Researcher: The surface the binder covers on bacterial transcription elongation factor GreA has two characters: helices rich in charge, among them target E19, R63, E66 and E111, and an oilier patch of strands and loops around target Y106, I127, P145 and V149. A loop at target D115 to E118 lies between them. Here are the two starting sequences.

Target: MADDTVYMTEEGLEELKEELHRLRTEERSRIADEIAEARAKGDLSENAEYDAAKEEQGKLEARIAEIEDTIARARVVDESTVDDSKAYILSSVTVENLDSGAEQTYTLVSEQEADVSEGKISVDSPIGEGLLGQEEGDEVEIDVPAGTVHLKIIDISR
Starting binder: MKEELLKLAKKVRKYQKKLSGPIKEVSENLIEAGKEVLKFVEKEKGREFLKEKIKEAVKTPVGFRKTLIYQQDFILYRLIMMPQ

Co-folded model of the target and the binder:
Amino acid sequence: MADDTVYMTEEGLEELKEELHRLRTEERSRIADEIAEARAKGDLSENAEYDAAKEEQGKLEARIAEIEDTIARARVVDESTVDDSKAYILSSVTVENLDSGAEQTYTLVSEQEADVSEGKISVDSPIGEGLLGQEEGDEVEIDVPAGTVHLKIIDISR
Amino acid sequence: MKEELLKLAKKVRKYQKKLSGPIKEVSENLIEAGKEVLKFVEKEKGREFLKEKIKEAVKTPVGFRKTLIYQQDFILYRLIMMPQ
């Protein structure tokens, strides 16, 4: 359905488009040449080189399709969206873990910029998605594959 | 343990920064990042899910984006659940 919007910055979208272009041109050609080279070596039924190249081709096309879908669903964040009370991409969100009382601050970013060691989390991650659109004072319960987190939003800034 | 998780996060990020280049190398980097995360996951509930995502990166034309997201999410979960 149309609810699968992927939020990102202008720079994040540009990076995806550049990678898509490289994959569609350079990588596609490189793998096609590998397949052609493997075929030129003879019997395809026992050709490990051909099998490996075909497997790589499948991975390439899946990644291309994934990037195309992401771009099609992308919404570039416009600063004219003025509801400063809600967590959004580029927001710094301070949360309290309601089970431990610990407070942490995370910056919501695009996937390309995600770096958990610097407190940057993707808006498309389960935890980032759970924080998106929330307001100060909101309590959220976020189910992720590793378990469940219970967070209270203390502060949102940009 | 927090210091070890932060070192893991930095190591995983280094693998993930190698996501431009030949698709074979990118696939291998995602698998290595997943293996590093798997070494720290001890709860069976989340461990099997991560193993499946690693297998998808190895054996099927499955989205690298989702694999990357879950690798970081497992580390984030552990960091969030730590006291102070």
């Amino acid at each position: 359905m149309a609810d699968d919007t992927v939020y990102m910055t202008e720079e994040g979208l540009e990076e995806l488009k550049e990678e898509l272009h490289r994959l569609r041109t350079e990588e596609r050609s490189r793998i096609a040449d590998e397949i052609a080279e493997a075929r030129a070596k003879g019997d395809l039924s026992e050709n490990a080189e051909y099998d490996a190249a075909k497997e790589e081709q499948g991975k390439l096309e899946a990644r291309i399709a994934e990037i195309e879908d992401t771009i099609a669903r992308a919404r570039v964040v416009d600063e004219s969206t003025v509801d400063d009370s809600k967590a959004y991409i580029l927001s710094s969100v301070t949360v309290e873990n309601l089970d431990s009382g610990a407070e942490q601050t995370y910056t919501l970013v695009s996937e390309q910029e995600a770096d958990v060691s610097e407190g940057k989390i993707s808006v498309d991650s389960p935890i980032g998605e759970g924080l998106l659109g929330q307001e100060e004072g909101d309590e959220v319960e976020i189910d992720v594959p590793a378990g469940t987190v219970h967070l209270k939003i203390i502060d949102i800034s940009r | 343990m927090k210091e070890e998780l932060l070192k893991l996060a930095k190591k995983v990020r280094k693998y993930q920064k190698k996501l431009s280049g030949p698709i074979k190398e990118v696939s291998e980097n995602l698998i290595e990042a997943g293996k590093e995360v798997l070494k720290f996951v001890e709860k069976e509930k989340g461990r099997e899910f991560l193993k499946e995502k690693i297998k998808e990166a190895v054996k099927t034309p499955v989205g690298f984006r989702k694999t990357l997201i879950y690798q970081q999410d497992f580390i984030l979960y552990r960091l969030i659940m730590m006291p102070q």

Modeller: Every pose, contact and effect on binding I describe is the output of a structure prediction model; none has been measured in a laboratory. The starting design is the first running best.

Researcher: The first variant makes four replacements: K10->E in helix 1, and F64->I, K66->M and I80->V in helix 4. How does it do?

Modeller: It scores far below the running best, which stays as it was. Binder K10 lies against target S117, F64 against target R63, and I80 against target Y106, I127 and V149. With all four changed, the model cannot place the binder reliably, so there are no new contacts to read. K10->E may contribute, since it turns a negative charge toward a loop that holds target D115 and E118.

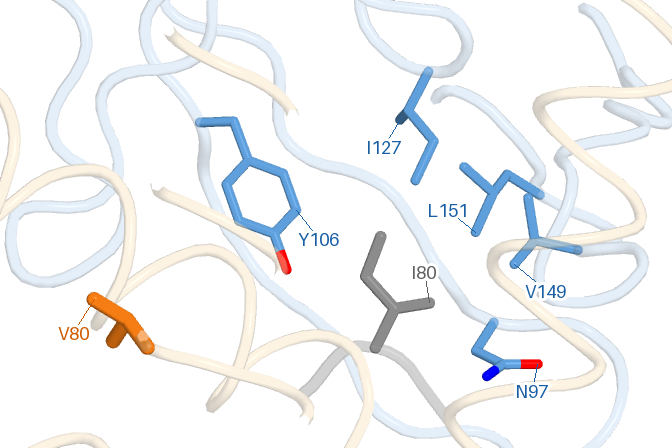
Binder I80->V, old side chain in gray and new in orange, with the variant laid onto the earlier pose and target N97, Y106, I127, V149 and L151 in blue. These views use one predicted model apiece and draw its polar contacts as dashes; some don't hold up in repeat predictions, and the text doesn't count them.

Researcher: The next variant has K10->E again, with K24->Y in helix 2 and Y77->R and L79->F in helix 4. Above or below?

Modeller: Far below, again without a trustworthy pose. Binder Y77 covers target V144, A146, G147 and V149, a largely nonpolar patch, and R probably suits it poorly because it brings charge. K24 rests on target E56, while L79 only grazes target V116. The four replacements can't be separated, and the starting design remains the running best.

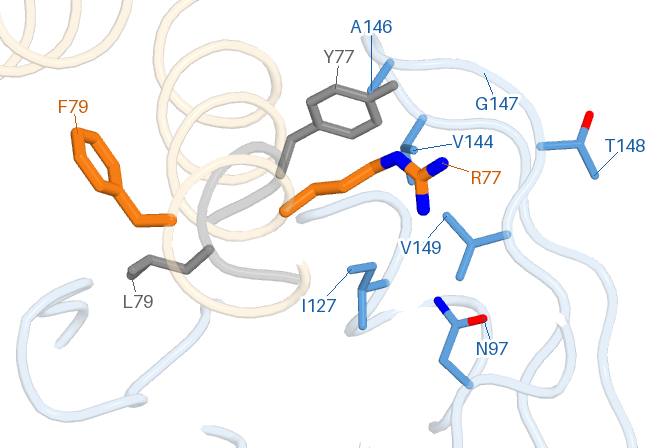
Binder Y77->R and L79->F near target I127, V144, A146, G147 and V149.

Researcher: What about I23->D in helix 2, F49->Y in helix 3, and Q72->I and D73->R in helix 4?

Modeller: This one also scores far below, and the binder has no dependable position. Binder I23 nestles among target E27, E56, K59, L60 and R63; D is smaller and charged, so it probably gives up oily contact there. The other positions matter too: F49 touches target P145, Q72 bonds through its side chain to the backbone of target A114, and D73 meets target P126. The blame stays shared, and nothing is carried forward.

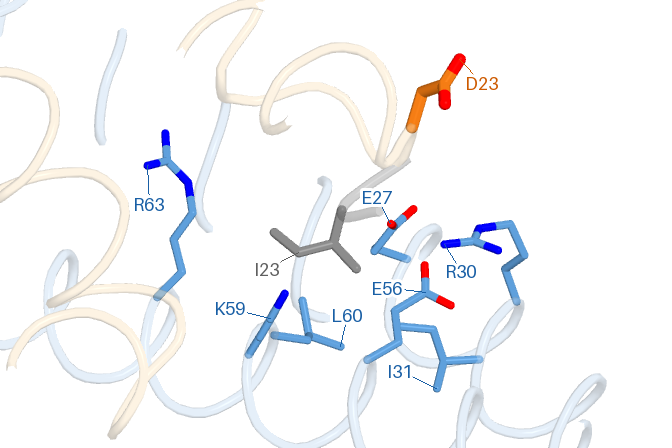
Binder I23->D, with the variant laid onto the earlier pose, near target E27, E56, K59, L60 and R63.

Researcher: Now a pair: G21->K in the loop after helix 1, and R65->H in helix 4.

Modeller: The pair scores above the starting design and becomes the running best. The contacts don't fully explain why. R65 had salt bridges with target E111 and D124, and H65 keeps only a touch on E111. K21 loses a backbone hydrogen bond to target R22 and lightly meets target E27. Elsewhere, the side chains of binder Q16 and D73 gain hydrogen bonds to the backbone of target E111 and I127. Perhaps those polar gains compensate, but neither replacement can take the credit alone.

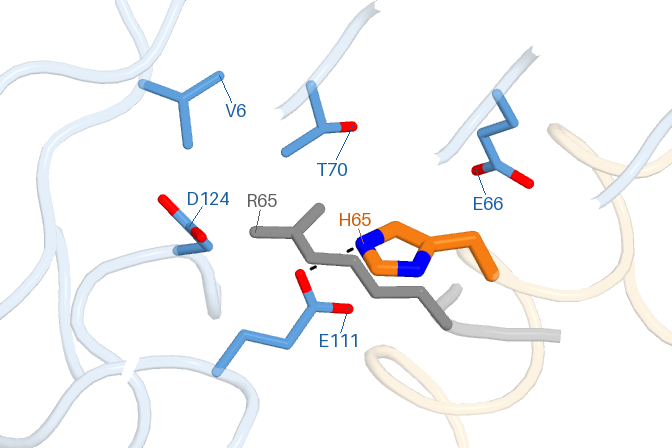
Binder R65->H near target E66, E111 and D124.

Researcher: On that design, try R13->Q in helix 1, L19->I in the following loop, and I69->M and Y70->R in helix 4.

Modeller: Far below, with the pose lost. Binder R13 forms a salt bridge with target D115, L19 rests on target E19, and I69 covers target E111, D124 and S125. Y70 lies against target P126 and P145, where exchanging an aromatic ring for a charge is a likely problem. That is only an inference from a bundle of four, and the running best is unchanged.

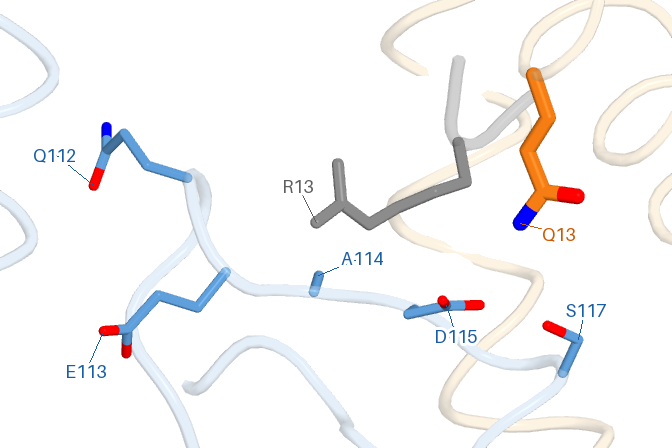
Binder R13->Q, with the variant laid onto the earlier pose, near target Q112, A114, D115 and S117.

Researcher: And K24->M in helix 2 with F74->P in helix 4?

Modeller: The score falls far below, and the model no longer settles on a binding position. K24 had only a light touch on target E56, whereas F74 sits against target P145 and A146. Proline generally disrupts helices, so F74->P is the likelier culprit, though the pair doesn't prove it. Both replacements are dropped.

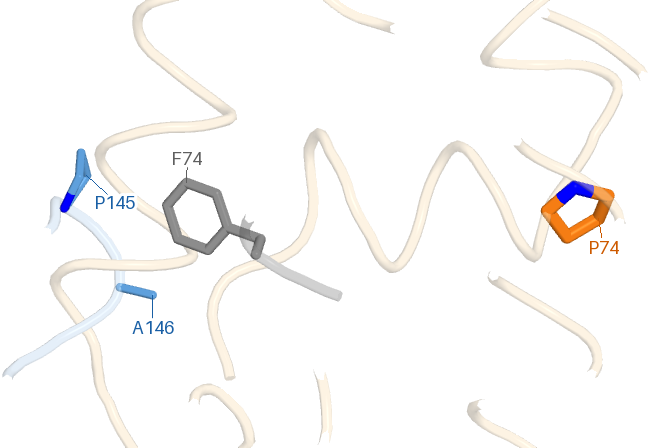
Binder F74->P, with the variant laid onto the earlier pose, near target P145 and A146.

Researcher: Next are R13->Q and Y15->F in helix 1, with H65->R and Q71->M in helix 4. That puts R back at position 65.

Modeller: This variant scores far above and is the new running best. Q13 still touches target D115 but gives up R13's salt bridge to it and hydrogen bond to the backbone of target A114. Binder K10 now forms salt bridges with target D115 and E118. R65 regains one with target E111, despite target R73 being nearby. Opposite charges probably help here, but the four replacements share the credit; positions 15 and 71 have no lasting target contact before or after.

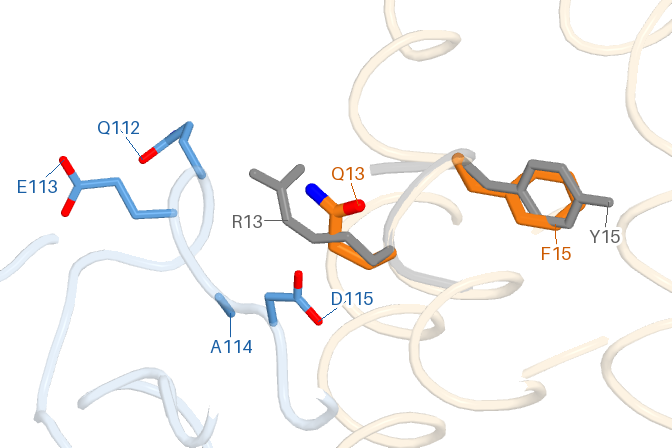
Binder R13->Q and Y15->F near target Q112, E113, A114 and D115.

Researcher: What do L6->Y in helix 1, K21->G in the loop, and I69->R and Q72->K in helix 4 do to it?

Modeller: They take it far below, so all four are left out. Y6 still meets target S117, and position 21 has no lasting contact either way. R69 keeps target E111 and gains a hydrogen bond to the backbone of target D124, but loses S125. K72 gives up Q72's hydrogen bond to the backbone of target V116, and K10 loses both salt bridges. The lost polar contacts may matter, yet they don't clearly account for so large a drop.

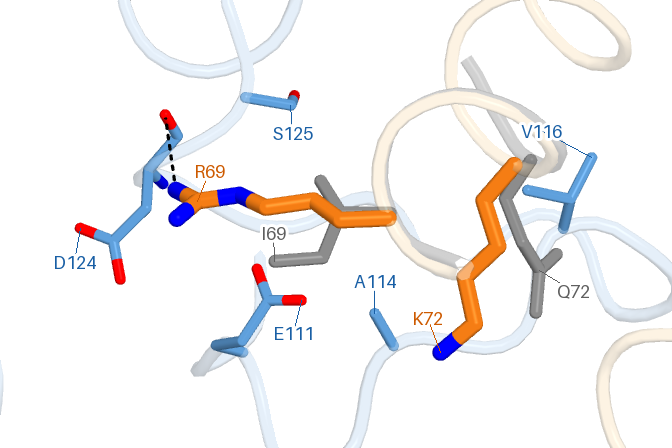
Binder I69->R and Q72->K, with the old binder laid onto the new pose, near target E111, A114, V116, D124 and S125.

Researcher: Then F49->W in helix 3, V62->F in the loop before helix 4, and R65->E and I69->V within helix 4?

Modeller: Also far below. R65 pairs with target E111; E65 pairs with target R63 instead, and its negative charge is probably unwelcome so near target E66 and E111. V69 is smaller and loses target D124. W49 still covers target P145, and F62 now rests on target E66. No replacement is isolated, and the running best holds.

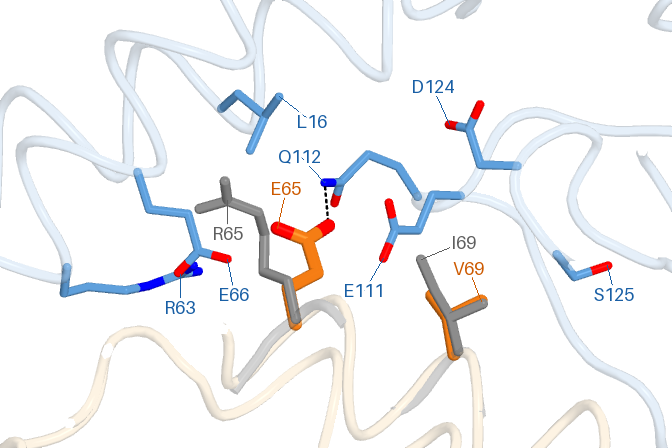
Binder R65->E and I69->V, with the old binder laid onto the new pose, near target R63, E66, E111, D124 and S125.

Researcher: A single replacement now: M81->Q, near the end of helix 4.

Modeller: It scores level with the running best, so M81 stays. M81 brushes target N97, D99, T148 and V149. Q81 hydrogen-bonds to target N97 and to the backbone of target T148. The new polar contacts probably offset the lost oily ones.

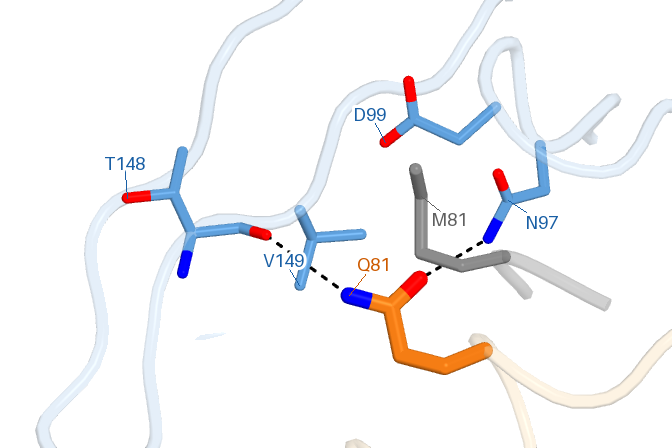
Binder M81->Q near target N97, D99, T148 and V149.

Researcher: Does M81->Q do more alongside K43->N in a loop, and Q72->L and F74->M in helix 4?

Modeller: No, the score is level again, and the running best is kept. Q81 makes the same hydrogen bonds. L72 still touches target V116 but without Q72's hydrogen bond to its backbone, and M74 keeps target A146 while losing P145. N43, like K43, has only light contact around target A146 and G147. K10 loses its salt bridges, while Q13 gains a hydrogen bond to the backbone of target V116. Gains and losses seem to cancel.

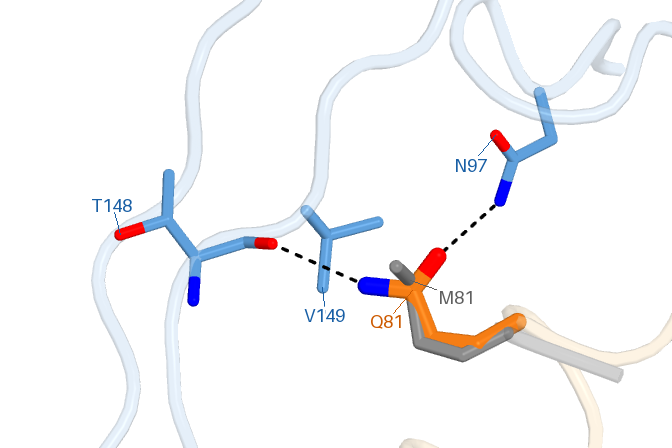
Binder M81->Q, with the old binder laid onto the new pose, near target N97, T148 and V149.

Researcher: Suppose only Q13 goes back: Q13->R in helix 1.

Modeller: There is no real change in score, so Q13 remains. R13 recovers its salt bridge with target D115 and its hydrogen bond to the backbone of target A114, but K10 loses its salt bridges with target D115 and E118. The two positive side chains probably compete for the same acidic loop.

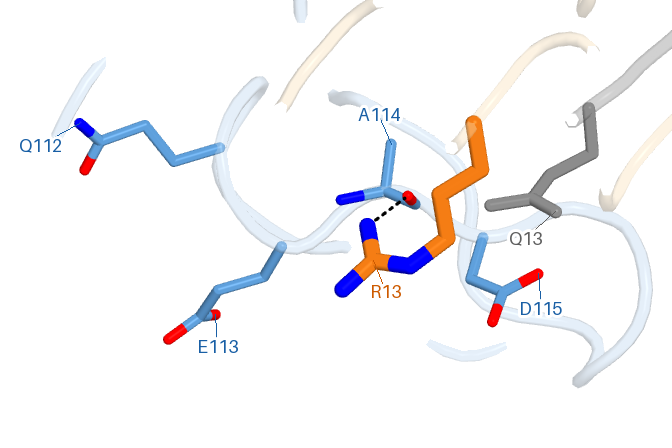
Binder Q13->R near target Q112, E113, A114 and D115.

Researcher: And P61->G alone, in the loop before helix 4?

Modeller: That scores above, and G61 is carried forward in the new running best. P61 has no lasting target contact; G61 lightly meets target K59 and R63. Elsewhere, K17 gains a salt bridge with target E15 and S20 settles against target E19, while I69 loses target D124 and Y70 loses P145. Glycine is smaller and more flexible, which may let the loop sit better.

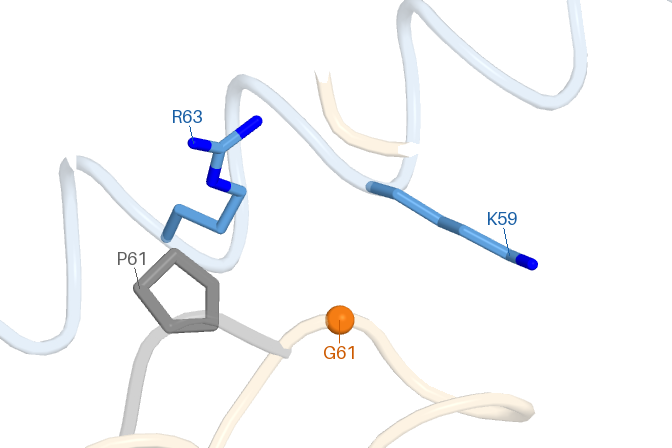
Binder P61->G, with the old binder laid onto the new pose, near target K59 and R63.

Researcher: How does that design take F49->K in helix 3 with K66->I in helix 4?

Modeller: Badly: the score is far below, and neither is kept. K49 loses F49's contact with target P145. I66 cannot replace the hydrogen bond from K66's side chain to the backbone of target D124, and only skims target E66. K17's salt bridge with target E15 goes as well. Each replacement probably swaps in the wrong polarity, but the pair doesn't show which costs more.

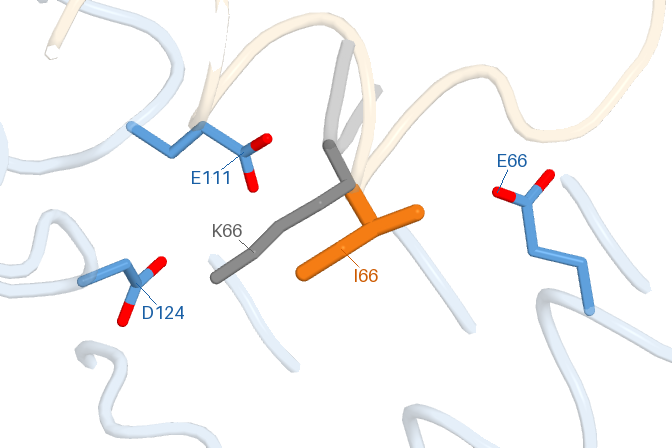
Binder K66->I near target E66, E111 and D124.

Researcher: K21->R, in the loop after helix 1?

Modeller: Level, so K21 stays. The hydrogen bond here runs from the binder's backbone to target R63 and survives the replacement. Both side chains are long and positive, which probably explains the small effect.

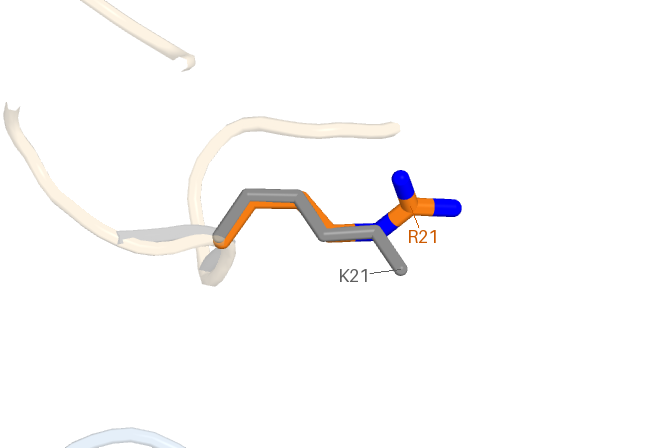
Binder K21->R, with no target residue close enough to be drawn.

Researcher: Now P22->N in that loop, F49->M in helix 3, L76->V in helix 4 and Q84->V at the chain's end.

Modeller: The variant scores below, though not drastically, and is set aside. V76 keeps target Y106, V116 and I127 but loses I121, probably because it is smaller. N22 has a lighter hold on target E27 and R30 than P22. M49 still covers target P145, and V84 still meets target A102. K10 also trades its salt bridges for contact with target S117. The loss can't be assigned to one replacement.

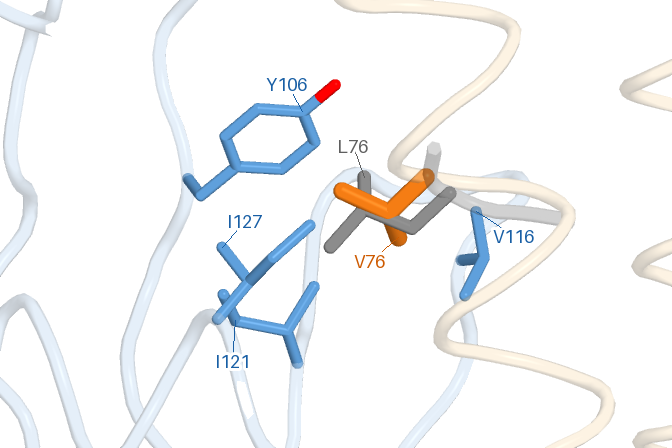
Binder L76->V near target Y106, V116, I121 and I127.

Researcher: Y77->R returns, this time with L79->P, both in helix 4.

Modeller: Far below, with no reliable pose. Y77 covers target A146, G147 and V149, and L79 has slight contact with target V116. Proline inside a helix is a probable cause, but Y77->R may contribute too. The running best is untouched.

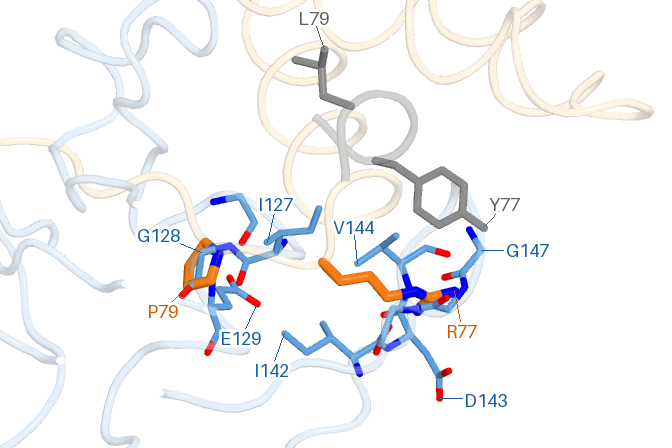
Binder Y77->R and L79->P, with the variant laid onto the earlier pose, near target I127, V144, G147, T148 and V149.

Researcher: And A9->M, alone in helix 1?

Modeller: It scores far below, and here one replacement is responsible. A9 fits against target V116 and S117; M9 keeps only V116. K10's salt bridges and Q16's hydrogen bond to the backbone of target A114 disappear too. The longer side chain is probably too bulky for this spot.

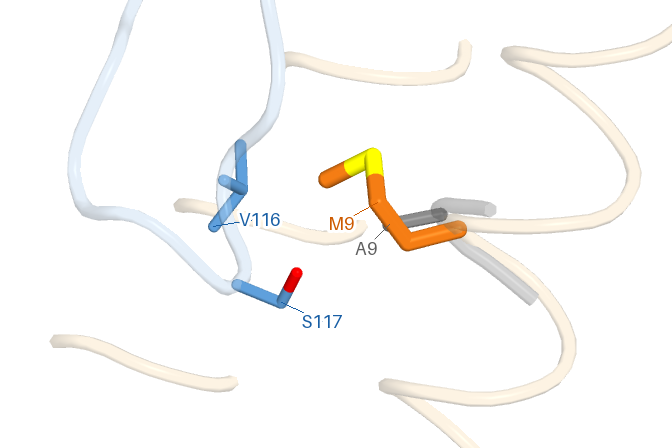
Binder A9->M near target V116 and S117.

Researcher: Which design is best overall, and what separates it from the start?

Modeller: The one that gained P61->G. It is predicted to score far above the starting design and differs by R13->Q, Y15->F, G21->K, P61->G and Q71->M; position 65 is R again.

Final binder: MKEELLKLAKKVQKFQKKLSKPIKEVSENLIEAGKEVLKFVEKEKGREFLKEKIKEAVKTGVGFRKTLIYMQDFILYRLIMMPQ

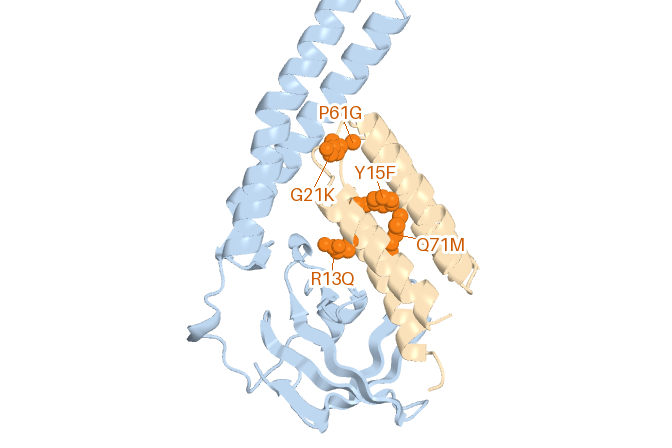
The whole final complex, with the target in pale blue, the binder in pale orange, and the side chains that differ from the start as orange spheres.

Researcher: What does this target want from a binder?

Modeller: The predictions favor a helix 4 that is oily along one side. Y70, F74 and Y77 cover target P126, P145, A146, G147 and V149, while I69 and L76 fill in beside them. F49 adds contact at target P145. Replacements at these positions mostly came in variants that scored below, always in company, so their individual costs are uncertain; F74->M was tolerated in one level variant.

Around that side, the predictions favor positive charge facing the target's acidic residues: K10 near target D115 and E118, R65 at target E111, and K66 by target D124. The evidence is softer here, since K10's salt bridges can vanish without cost and H65 appeared in a variant that scored above. Position 13 accepts Q or R, 21 accepts K or R, and 81 accepts M or Q.

The clearest lessons come from single replacements: keep position 9 small, and prefer G to P at 61. It also looks wise to avoid negative charge at 10 and 65, charge at 77, and proline within helix 4, though those warnings rest on variants with several replacements.